# Mutations in a nanobody designed against Paenibacillus holo-ACP synthase

The target is holo-ACP synthase from Paenibacillus, the enzyme that attaches a phosphopantetheine arm to acyl carrier protein. The site is mostly helical, with a short stretch of strand and adjoining loops, and it mixes hydrophobic and charged side chains.

Target sequence, possibly a single domain of the protein: MIGVGTDIVNFSHLRAITLVQEDPFIQKTYTPNEIAQAISRPEPFYYYVTRFAGKEAVFKSLAISGEGVSLKEIEILNDAEGRPNVILHGEIAKRVLQSSCAQVKISLSYDTDYAVAFAIAADGRSI

Starting binder, a 112-residue nanobody: EVQLVESGGGLVQAGGSLRLSCVASGITDGLEYMAWYRQPPGNERDWVATIVRSFTLYADSVKGRFTVSRDNAKNTLYLQMNSLEPEDTATYYCWDYRYAIWGQGTLVTVSS

The predicted pose of the binder on its target:
């Protein structure tokens, strides 16, 4: 196990990200695949904020430099069973390949006011 | 009441630098979800940069030249603008995602 990360986000702090279609925050933070999954839901706002918490938790679990990286490089997509999976891209992926990290596991949840995320970065020996 | 007031605009020659400030009042829990926008003369308001927690995002046209930062002790958001071009001429606005409010704007004019 390389690290753990957690994050909690108050939904009220990002209220404005769903008020404007094509918001730059959305376009710069989420991949096209993540956006496609979000807009297929009745309330994309909760999906976006929960994924934001997820990206923050994953980043914290990796214990790597954040210089020159973006949250878009941490992609979180639901599989057919609705389970979130982490896919790393770009500079983050390169830095992770130079570490002993083999995989990242994530759990996401939310309630009325908060989204919470928990992530484990593992070196492939055990998780 | 939450208010945002921009300052630091002015006339500058191409290649020059300016630092814009946005002072927030009525915010007590930090400037964690903020952005800069600009409105060129006769055009729509365009996104410039966003700061969310510890992450920053930039429009492609300003990346590498502009830097967004904040000082929560002073309740102030900054935009450092380097290598200014005539196309950067605009009224610059700060924006708060949490409260969905704009500042009044500060004019930047870049002469060739």
């Amino acid at each position: 196990m390389i690290g753990v990360g957690t994050d909690i986000v108050n939904f009220s702090h990002l209220r404005a990200i769903t008020l404007v279609q094509e918001d730059p925050f959305i376009q710069k933070t989420y991949t096209p695949n993540e956006i496609a999954q979000a807009i297929s839901r009745p309330e994309p706002f909760y999906y976006y904020v929960t994924r934001f918490a997820g990206k923050e938790a994953v980043f914290k679990s990796l214990a790597i430099s954040g210089e020159g990286v973006s949250l878009k490089e941490i992609e979180i997509l639901n599989d057919a069973e609705g389970r979130p999976n982490v896919i790393l891209h770009g500079e983050i992926a390169k830095r992770v390949l130079q570490s002993s990290c083999a995989q990242v596991k994530i759990s996401l949840s939310y309630d009325t006011d908060y989204a919470v995320a928990f992530a484990i970065a593992a070196d492939g020996r055990s998780i | 009441e939450v208010q945002l007031v921009e300052s630091g605009g002015g006339l500058v020659q191409a290649g020059g630098s300016l630092r814009l400030s946005c002072v927030a009042s009525g915010i007590t829990d930090g400037l964690e979800y903020m952005a800069w926008y600009r409105q060129p003369p006769g055009n729509e308001r365009d996104w410039v940069a966003t700061i969310v927690r510890s992450f920053t995002l930039y429009a492609d046209s300003v990346k590498g030249r502009f830097t967004v930062s904040r000082d929560n002790a002073k309740n102030t958001l900054y935009l450092q603008m380097n290598s200014l071009e005539p196309e950067d001429t605009a009224t610059y606005y700060c924006w708060d995602y949490r409260y969905a409010i704009w500042g009044q704007g500060t004019l930047v004019t870049v002469s060739s």

All structures and outcomes here are computed, and none comes from an assay. Residues are numbered sequentially along each chain, without an antibody numbering scheme.

In the starting complex, binder Y33 in CDR1 and W95, Y97 and R98 in CDR3 lie along the target helix bearing H13, L14, A16 and I17. In CDR2, binder V52 meets target F25 and F52, binder R53 pairs with target D7, and binder F55 rests on target E56, F59 and L71. Binder W47, L57 and D60 gather around target K28.

Each design is compared with the parent, the best design up to that point. Only mutations that improve on the parent are carried forward.

## Design 1: Y97I

When Y97I is modeled, the complex with the target is strongly destabilized. In the parent, this CDR3 tyrosine lies against target A16 and I17. The variant has no reliable pose, so its contacts cannot be read. Isoleucine is hydrophobic, but its short, branched shape may be a poor substitute for a broad ring.

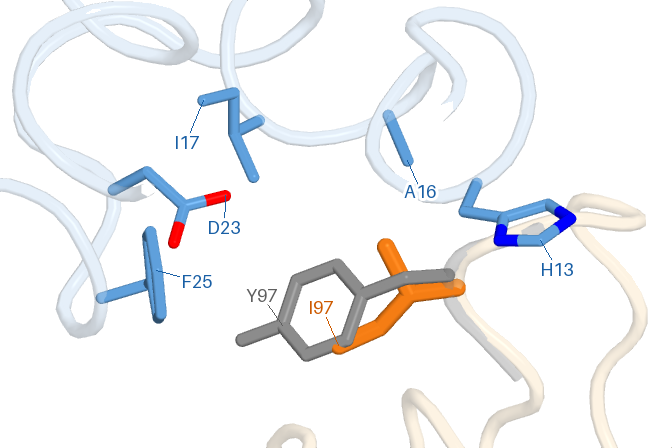
Y97I laid onto the parent's pose near target A16, I17, D23 and F25, with the old side chain gray, the new one orange and target residues blue. Each close-up shows one of several predicted models, with close polar atoms joined by dashes; the text follows the consensus of the predictions, so the two can differ.

## Design 2: Y97M

For Y97M, the computed verdict is a loss. Methionine is longer and more flexible than isoleucine, yet this variant also cannot be placed with confidence. Both results suggest that the surface at target A16 and I17 needs more than hydrophobicity, perhaps the tyrosine's ring, its hydroxyl or both.

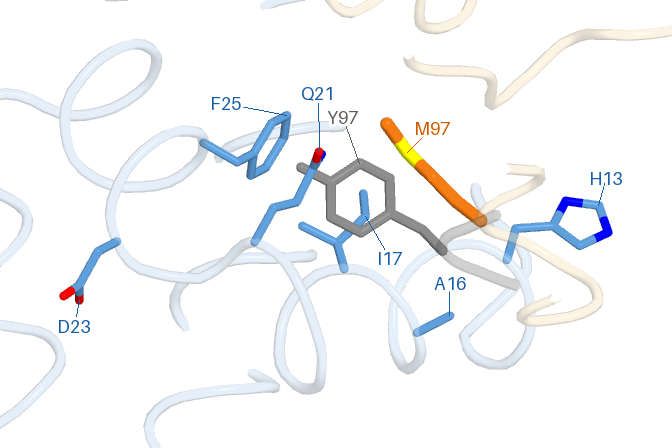
Y97M beside target H13, A16, I17, Q21, D23 and F25.

## Design 3: Y33R

With Y33R, affinity for the target is predicted to fall sharply. The parent's CDR1 tyrosine covers target H13 and L14, whereas the arginine variant's pose is uncertain. A likely cause is the exchange of an aromatic ring for a flexible, charged group on a largely nonpolar patch.

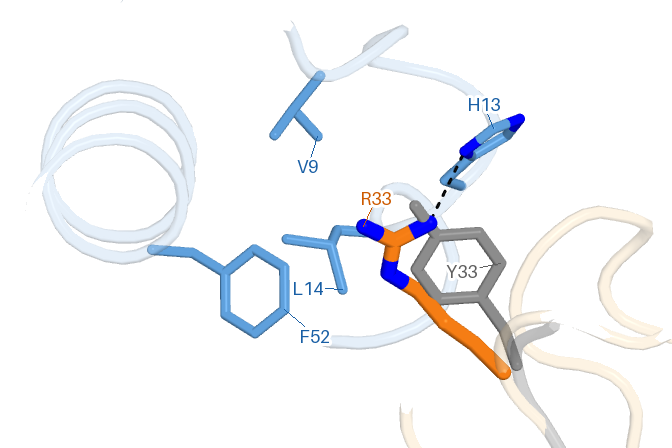
Y33R with target V9, H13, L14 and F52.

## Design 4: Y58F

Modeling Y58F leaves the stability of the complex about the same. This CDR2 residue only grazes target K28, with or without its hydroxyl, so that group appears to contribute little. The parent keeps Y58.

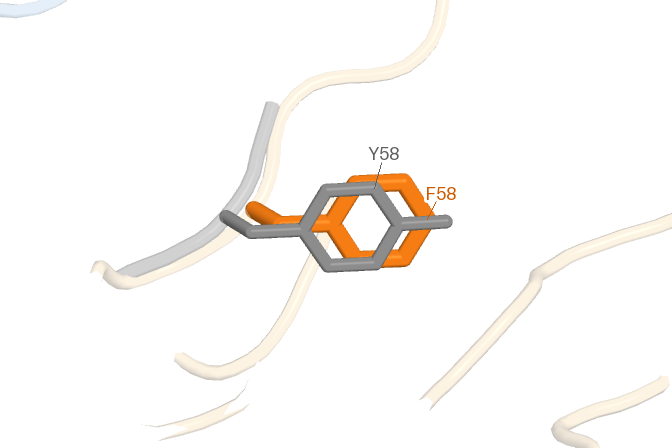
Y58F, with no target residue near enough to be drawn.

## Design 5: D29E

The computed verdict on D29E is neutral. The mutation lengthens an acidic CDR1 side chain by one methylene. Neither version makes a lasting contact with the target, which fits the lack of an effect.

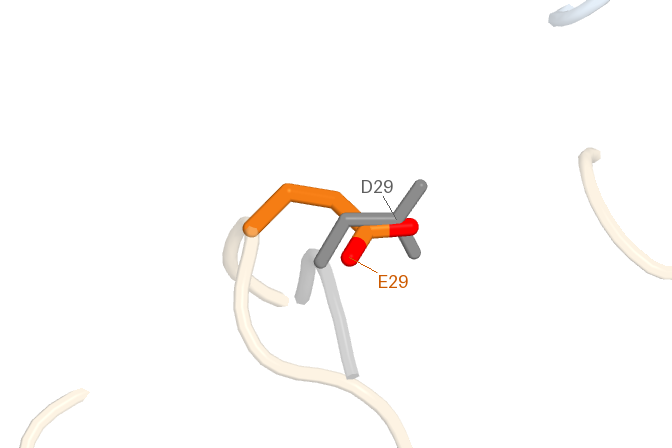
D29E, with no target residue within drawing range.

## Design 6: R53M

With R53M, affinity is expected to decrease. In the parent, this CDR2 arginine forms a salt bridge with target D7 and a hydrogen bond to the backbone of target I8, both on the strand. Methionine loses these and merely brushes target E56. It keeps much of arginine's length, so the charged, hydrogen-bonding tip is probably what matters.

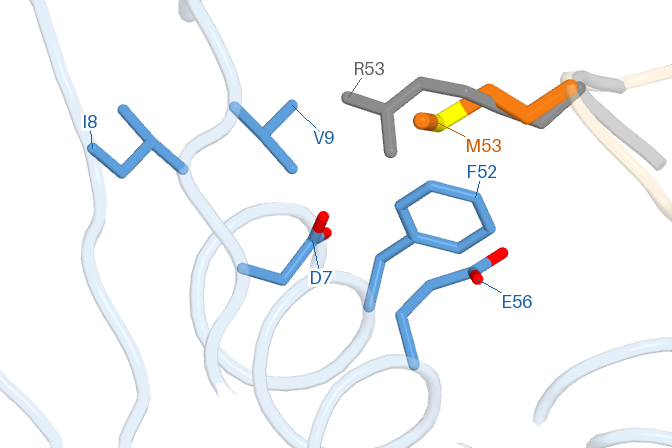
R53M among target D7, I8, V9, F52 and E56.

## Design 7: S54R

When S54R is modeled, the complex is stabilized. The short CDR2 serine has no persistent contact, while arginine reaches target E56 to form a salt bridge and lies against target F59. It also comes near the like charge of target K60, but the new interactions appear to outweigh any repulsion. S54R is carried forward.

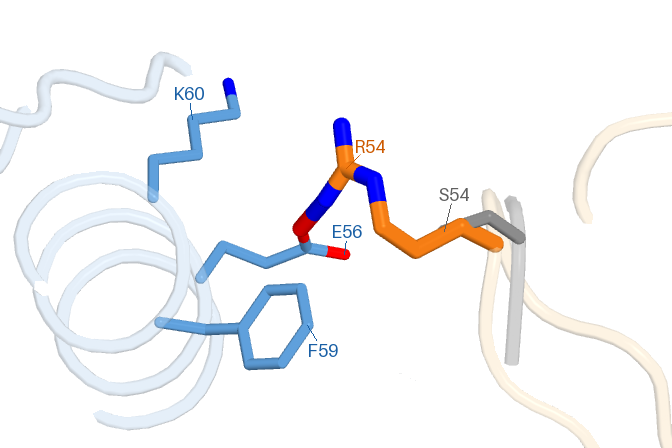
S54R next to target E56, F59 and K60.

## Design 8: F55W

For F55W, the computed verdict is a gain. The CDR2 phenylalanine already contacts target E56, F59 and L71. Tryptophan keeps these, extends onto target loop residues V69 and S70, and adds a hydrogen bond to target E56, which its indole NH is suited to donate.

A hydrogen bond between binder R98 and target H13 is lost, but the larger ring system seems to more than compensate. The parent now carries S54R and F55W.

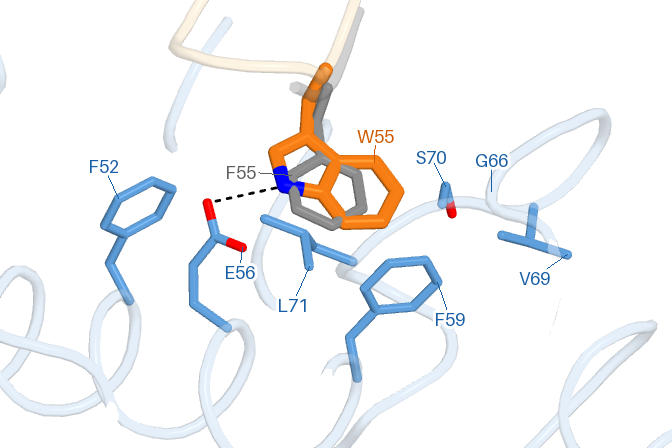
F55W with target E56, F59, V69, S70 and L71.

## Design 9: Y33W

With Y33W, predicted affinity stays about level. Tryptophan preserves the CDR1 contacts with target H13 and L14, reaches target V9 and F52, and hydrogen-bonds to the histidine. The contacts do not explain why these additions bring no benefit. The position evidently accepts another aromatic residue, and Y33 is retained.

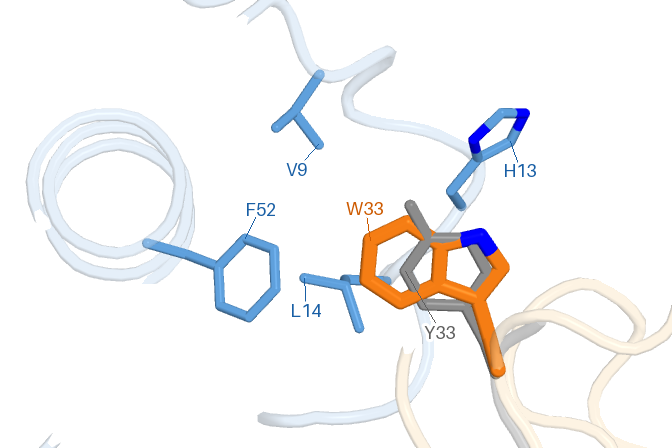
Y33W beside target V9, H13, L14 and F52.

## Design 10: Y58N

When Y58N is modeled, the complex is essentially unaffected. A hydrogen bond to target K28, made through the backbone, replaces the tyrosine's glancing contact with that residue. Such a bond may add little if water can serve equally well, and the mutation is not kept.

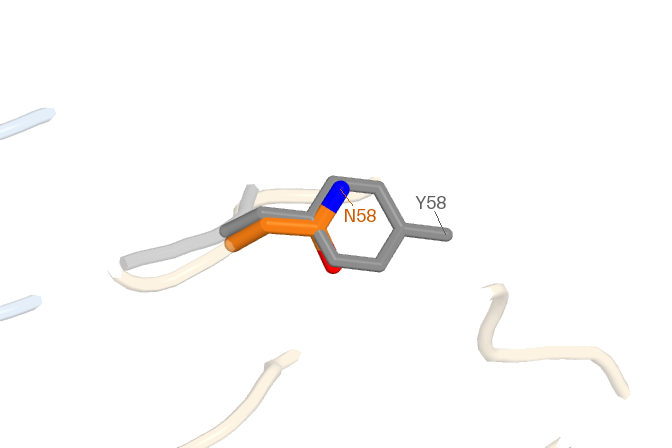
Y58N, with no target residue close enough to appear.

## Design 11: Y58K

Y58K also receives a neutral computed verdict. Lysine, like tyrosine, only skims target K28, and the like charges bring no evident penalty. With aromatic, polar and basic residues faring alike, the side chain at binder position 58 appears peripheral.

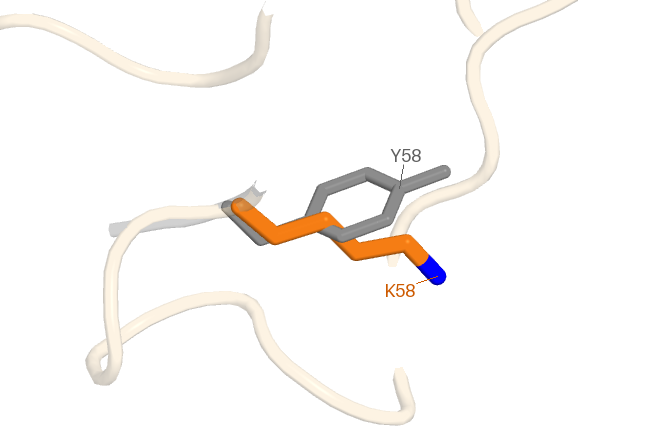
Y58K, with the target's residues too distant to be drawn.

## Design 12: W55L

With W55L, affinity is expected to drop steeply. Leucine retains only the contact with target L71, giving up the hydrogen bond to target E56 and the packing across target E56, F59, V69 and S70. A salt bridge that binder R53 makes with target E56 in the parent also disappears. Leucine is probably too small to span this surface.

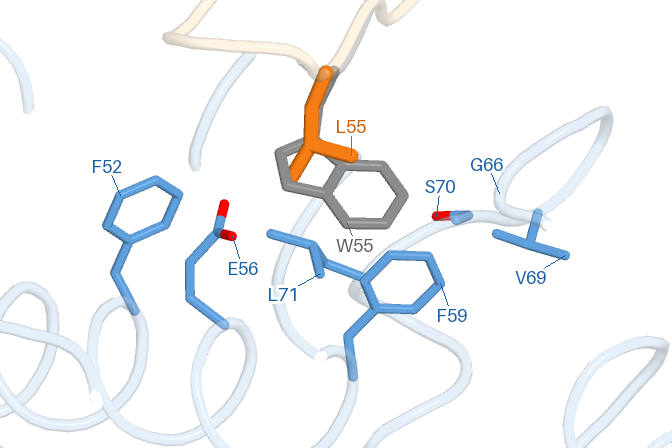
W55L among target E56, F59, V69, S70 and L71.

## Design 13: W55Y

Modeling W55Y greatly destabilizes the complex. Tyrosine still hydrogen-bonds to target E56 and lies against it and target L71, but no longer covers target F59, V69 or S70. The bridge from binder R53 to target E56 is again lost. An aromatic ring with a donor is therefore insufficient, and tryptophan's advantage likely depends on the breadth and shape of its indole.

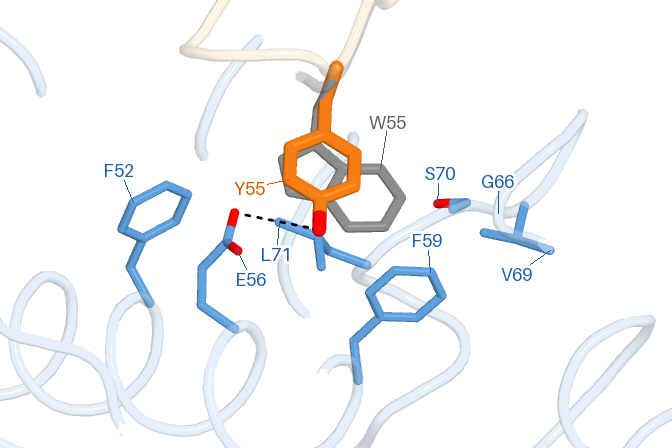
W55Y alongside target E56, F59, V69, S70 and L71.

## Design 14: Y99L

For Y99L, the computed verdict is neutral. Neither tyrosine nor leucine holds a steady side-chain contact with the target at this CDR3 position. The ring seems dispensable here, although it sits only two residues from the sensitive binder Y97.

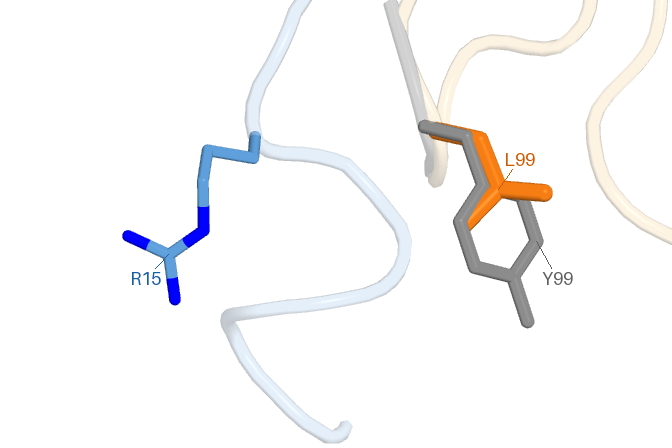
Y99L near target R15.

## Design 15: V52A

With V52A, affinity is predicted to increase. Alanine touches the same target rings as the CDR2 valine, F25 and F52, and the differences appear elsewhere. Binder E32 gains a hydrogen bond to target H13, binder Y33 reaches target F52, and binder T50 meets target F25. Binder R53 loses its salt bridge with target E56.

The smaller side chain may let its neighbors settle closer to the target. V52A joins S54R and F55W in the parent.

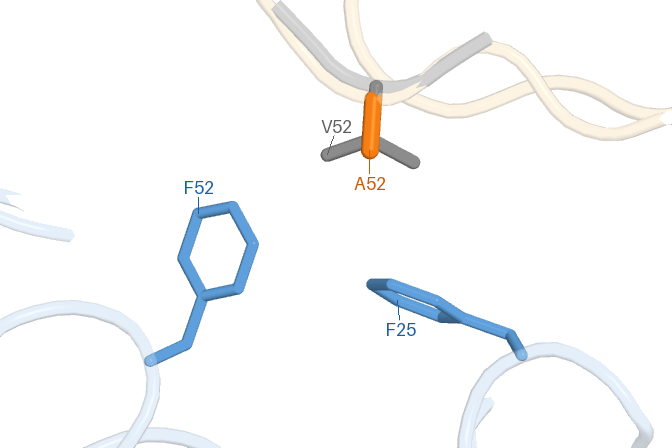
Binder mutation V52A with target F25 and F52.

## Design 16: Y33R

When Y33R is modeled in the current parent, the complex is severely destabilized. Arginine stays against target L14 and F52 but loses the tyrosine's contact with target H13. Binder E32 now touches that histidine without hydrogen-bonding to it. Binder Y97 also loses its contact with target L14 and its backbone hydrogen bond with target R15. The aromatic ring at position 33 may thus help seat both CDR1 and CDR3 on the helix.

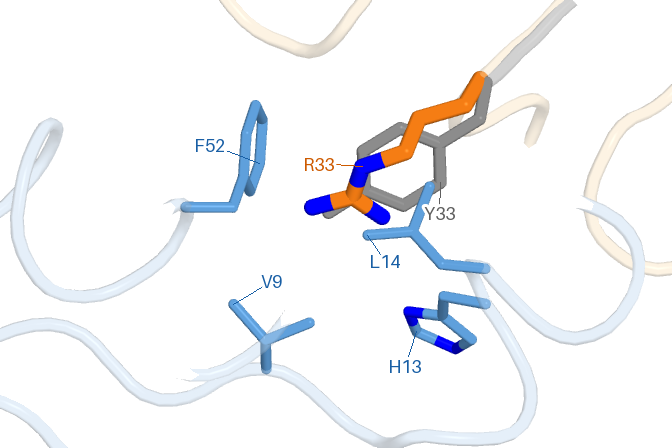
Y33R in the current parent, near target V9, H13, L14 and F52.

## Design 17: R98Y

The computed verdict on R98Y is neutral. This CDR3 arginine rests on target H13 and hydrogen-bonds to it through both side chain and backbone. Tyrosine gives up those bonds, but lies against target S12 and H13 and keeps a backbone hydrogen bond to target R15. The added packing may offset the loss, or the lost bonds may matter little.

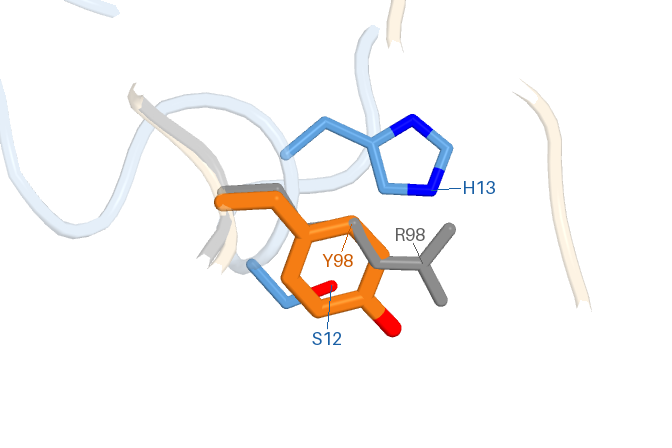
R98Y beside target S12 and H13.

## Design 18: R98N

With R98N, affinity is expected to stay put. Asparagine maintains the contact with target H13 and the backbone hydrogen bond to target R15. The hydrogen bonds to the histidine vanish, as does a backbone bond from binder Y99 to target R15. Since no new packing replaces them, these bonds probably contribute little. The parent keeps R98.

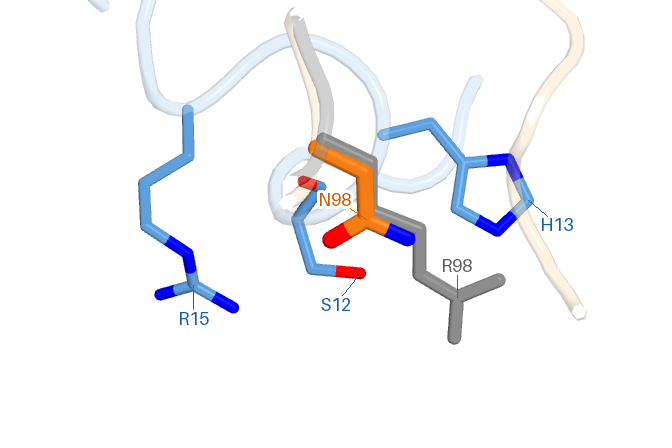
R98N with target S12, H13 and R15.

## Design 19: W95V

When W95V is modeled, the complex is strongly destabilized. The CDR3 tryptophan rests on target A16, while valine makes no sustained contact. The hydrogen bond from binder E32 to target H13 is lost, along with binder Y97's contact with target L14 and backbone bond with target R15. These losses echo Y33R and suggest that the bulky indole supports the surrounding loops as well as touching the target.

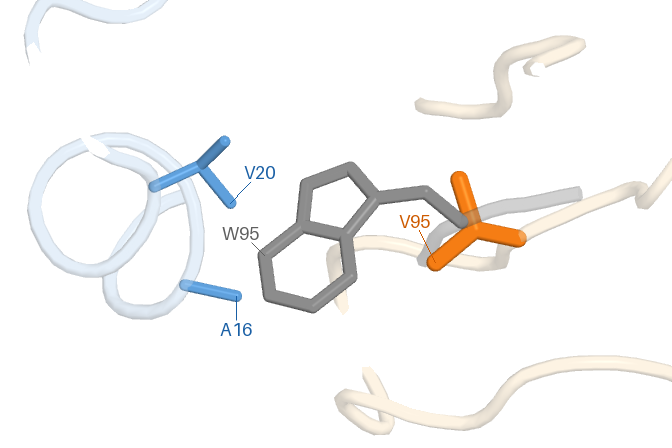
W95V near target A16 and V20.

## The combination of V52A, S54R and F55W

Design 15 is the best overall. It carries V52A, S54R and F55W, all in CDR2, and is predicted to be far better than the starting nanobody, with a confidently modeled interface.

Final sequence: EVQLVESGGGLVQAGGSLRLSCVASGITDGLEYMAWYRQPPGNERDWVATIARRWTLYADSVKGRFTVSRDNAKNTLYLQMNSLEPEDTATYYCWDYRYAIWGQGTLVTVSS

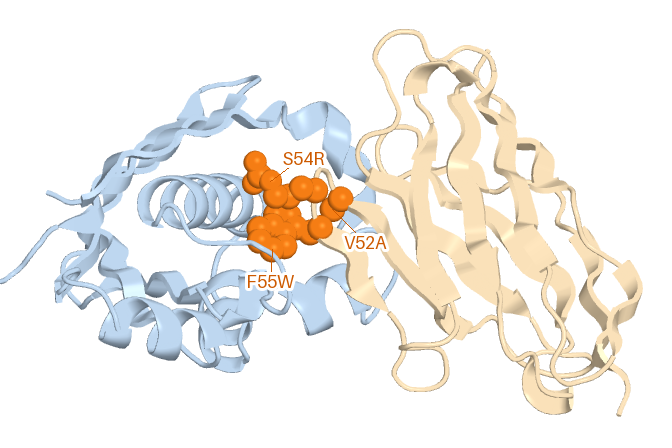
The whole final complex, with the target pale blue, the binder pale orange and the side chains of binder A52, R54 and W55 as orange spheres.

## What the target favors in a binder

Along the target helix from H13 to I17, the predictions favor large aromatic side chains: tyrosine or tryptophan at binder position 33, tryptophan at 95 and tyrosine at 97. In the final model, binder Y97 spreads over target L14, A16, I17, D23 and F25, hydrogen-bonds to the aspartate, and pairs its backbone with that of target R15 and A16. Arginine at 33, valine at 95, and isoleucine or methionine at 97 are disfavored.

In CDR2, the predictions favor arginines at 53 and 54 to pair with target D7 and E56, and tryptophan at 55 to cover target F59 and V69 through L71. Methionine at 53 and leucine or tyrosine at 55 are best avoided. Larger is not always better, as alanine is preferred to valine at binder position 52, facing target F25 and F52.

The substitutions tried at binder positions 29, 58, 98 and 99 make little predicted difference. Binder W47, L57 and D60 remain around target K28, but their importance is untested. Overall, the predictions favor a binder that keeps its aromatic cover on the helix, reaches the target's acids with long basic side chains, and places a small residue against the paired phenylalanines.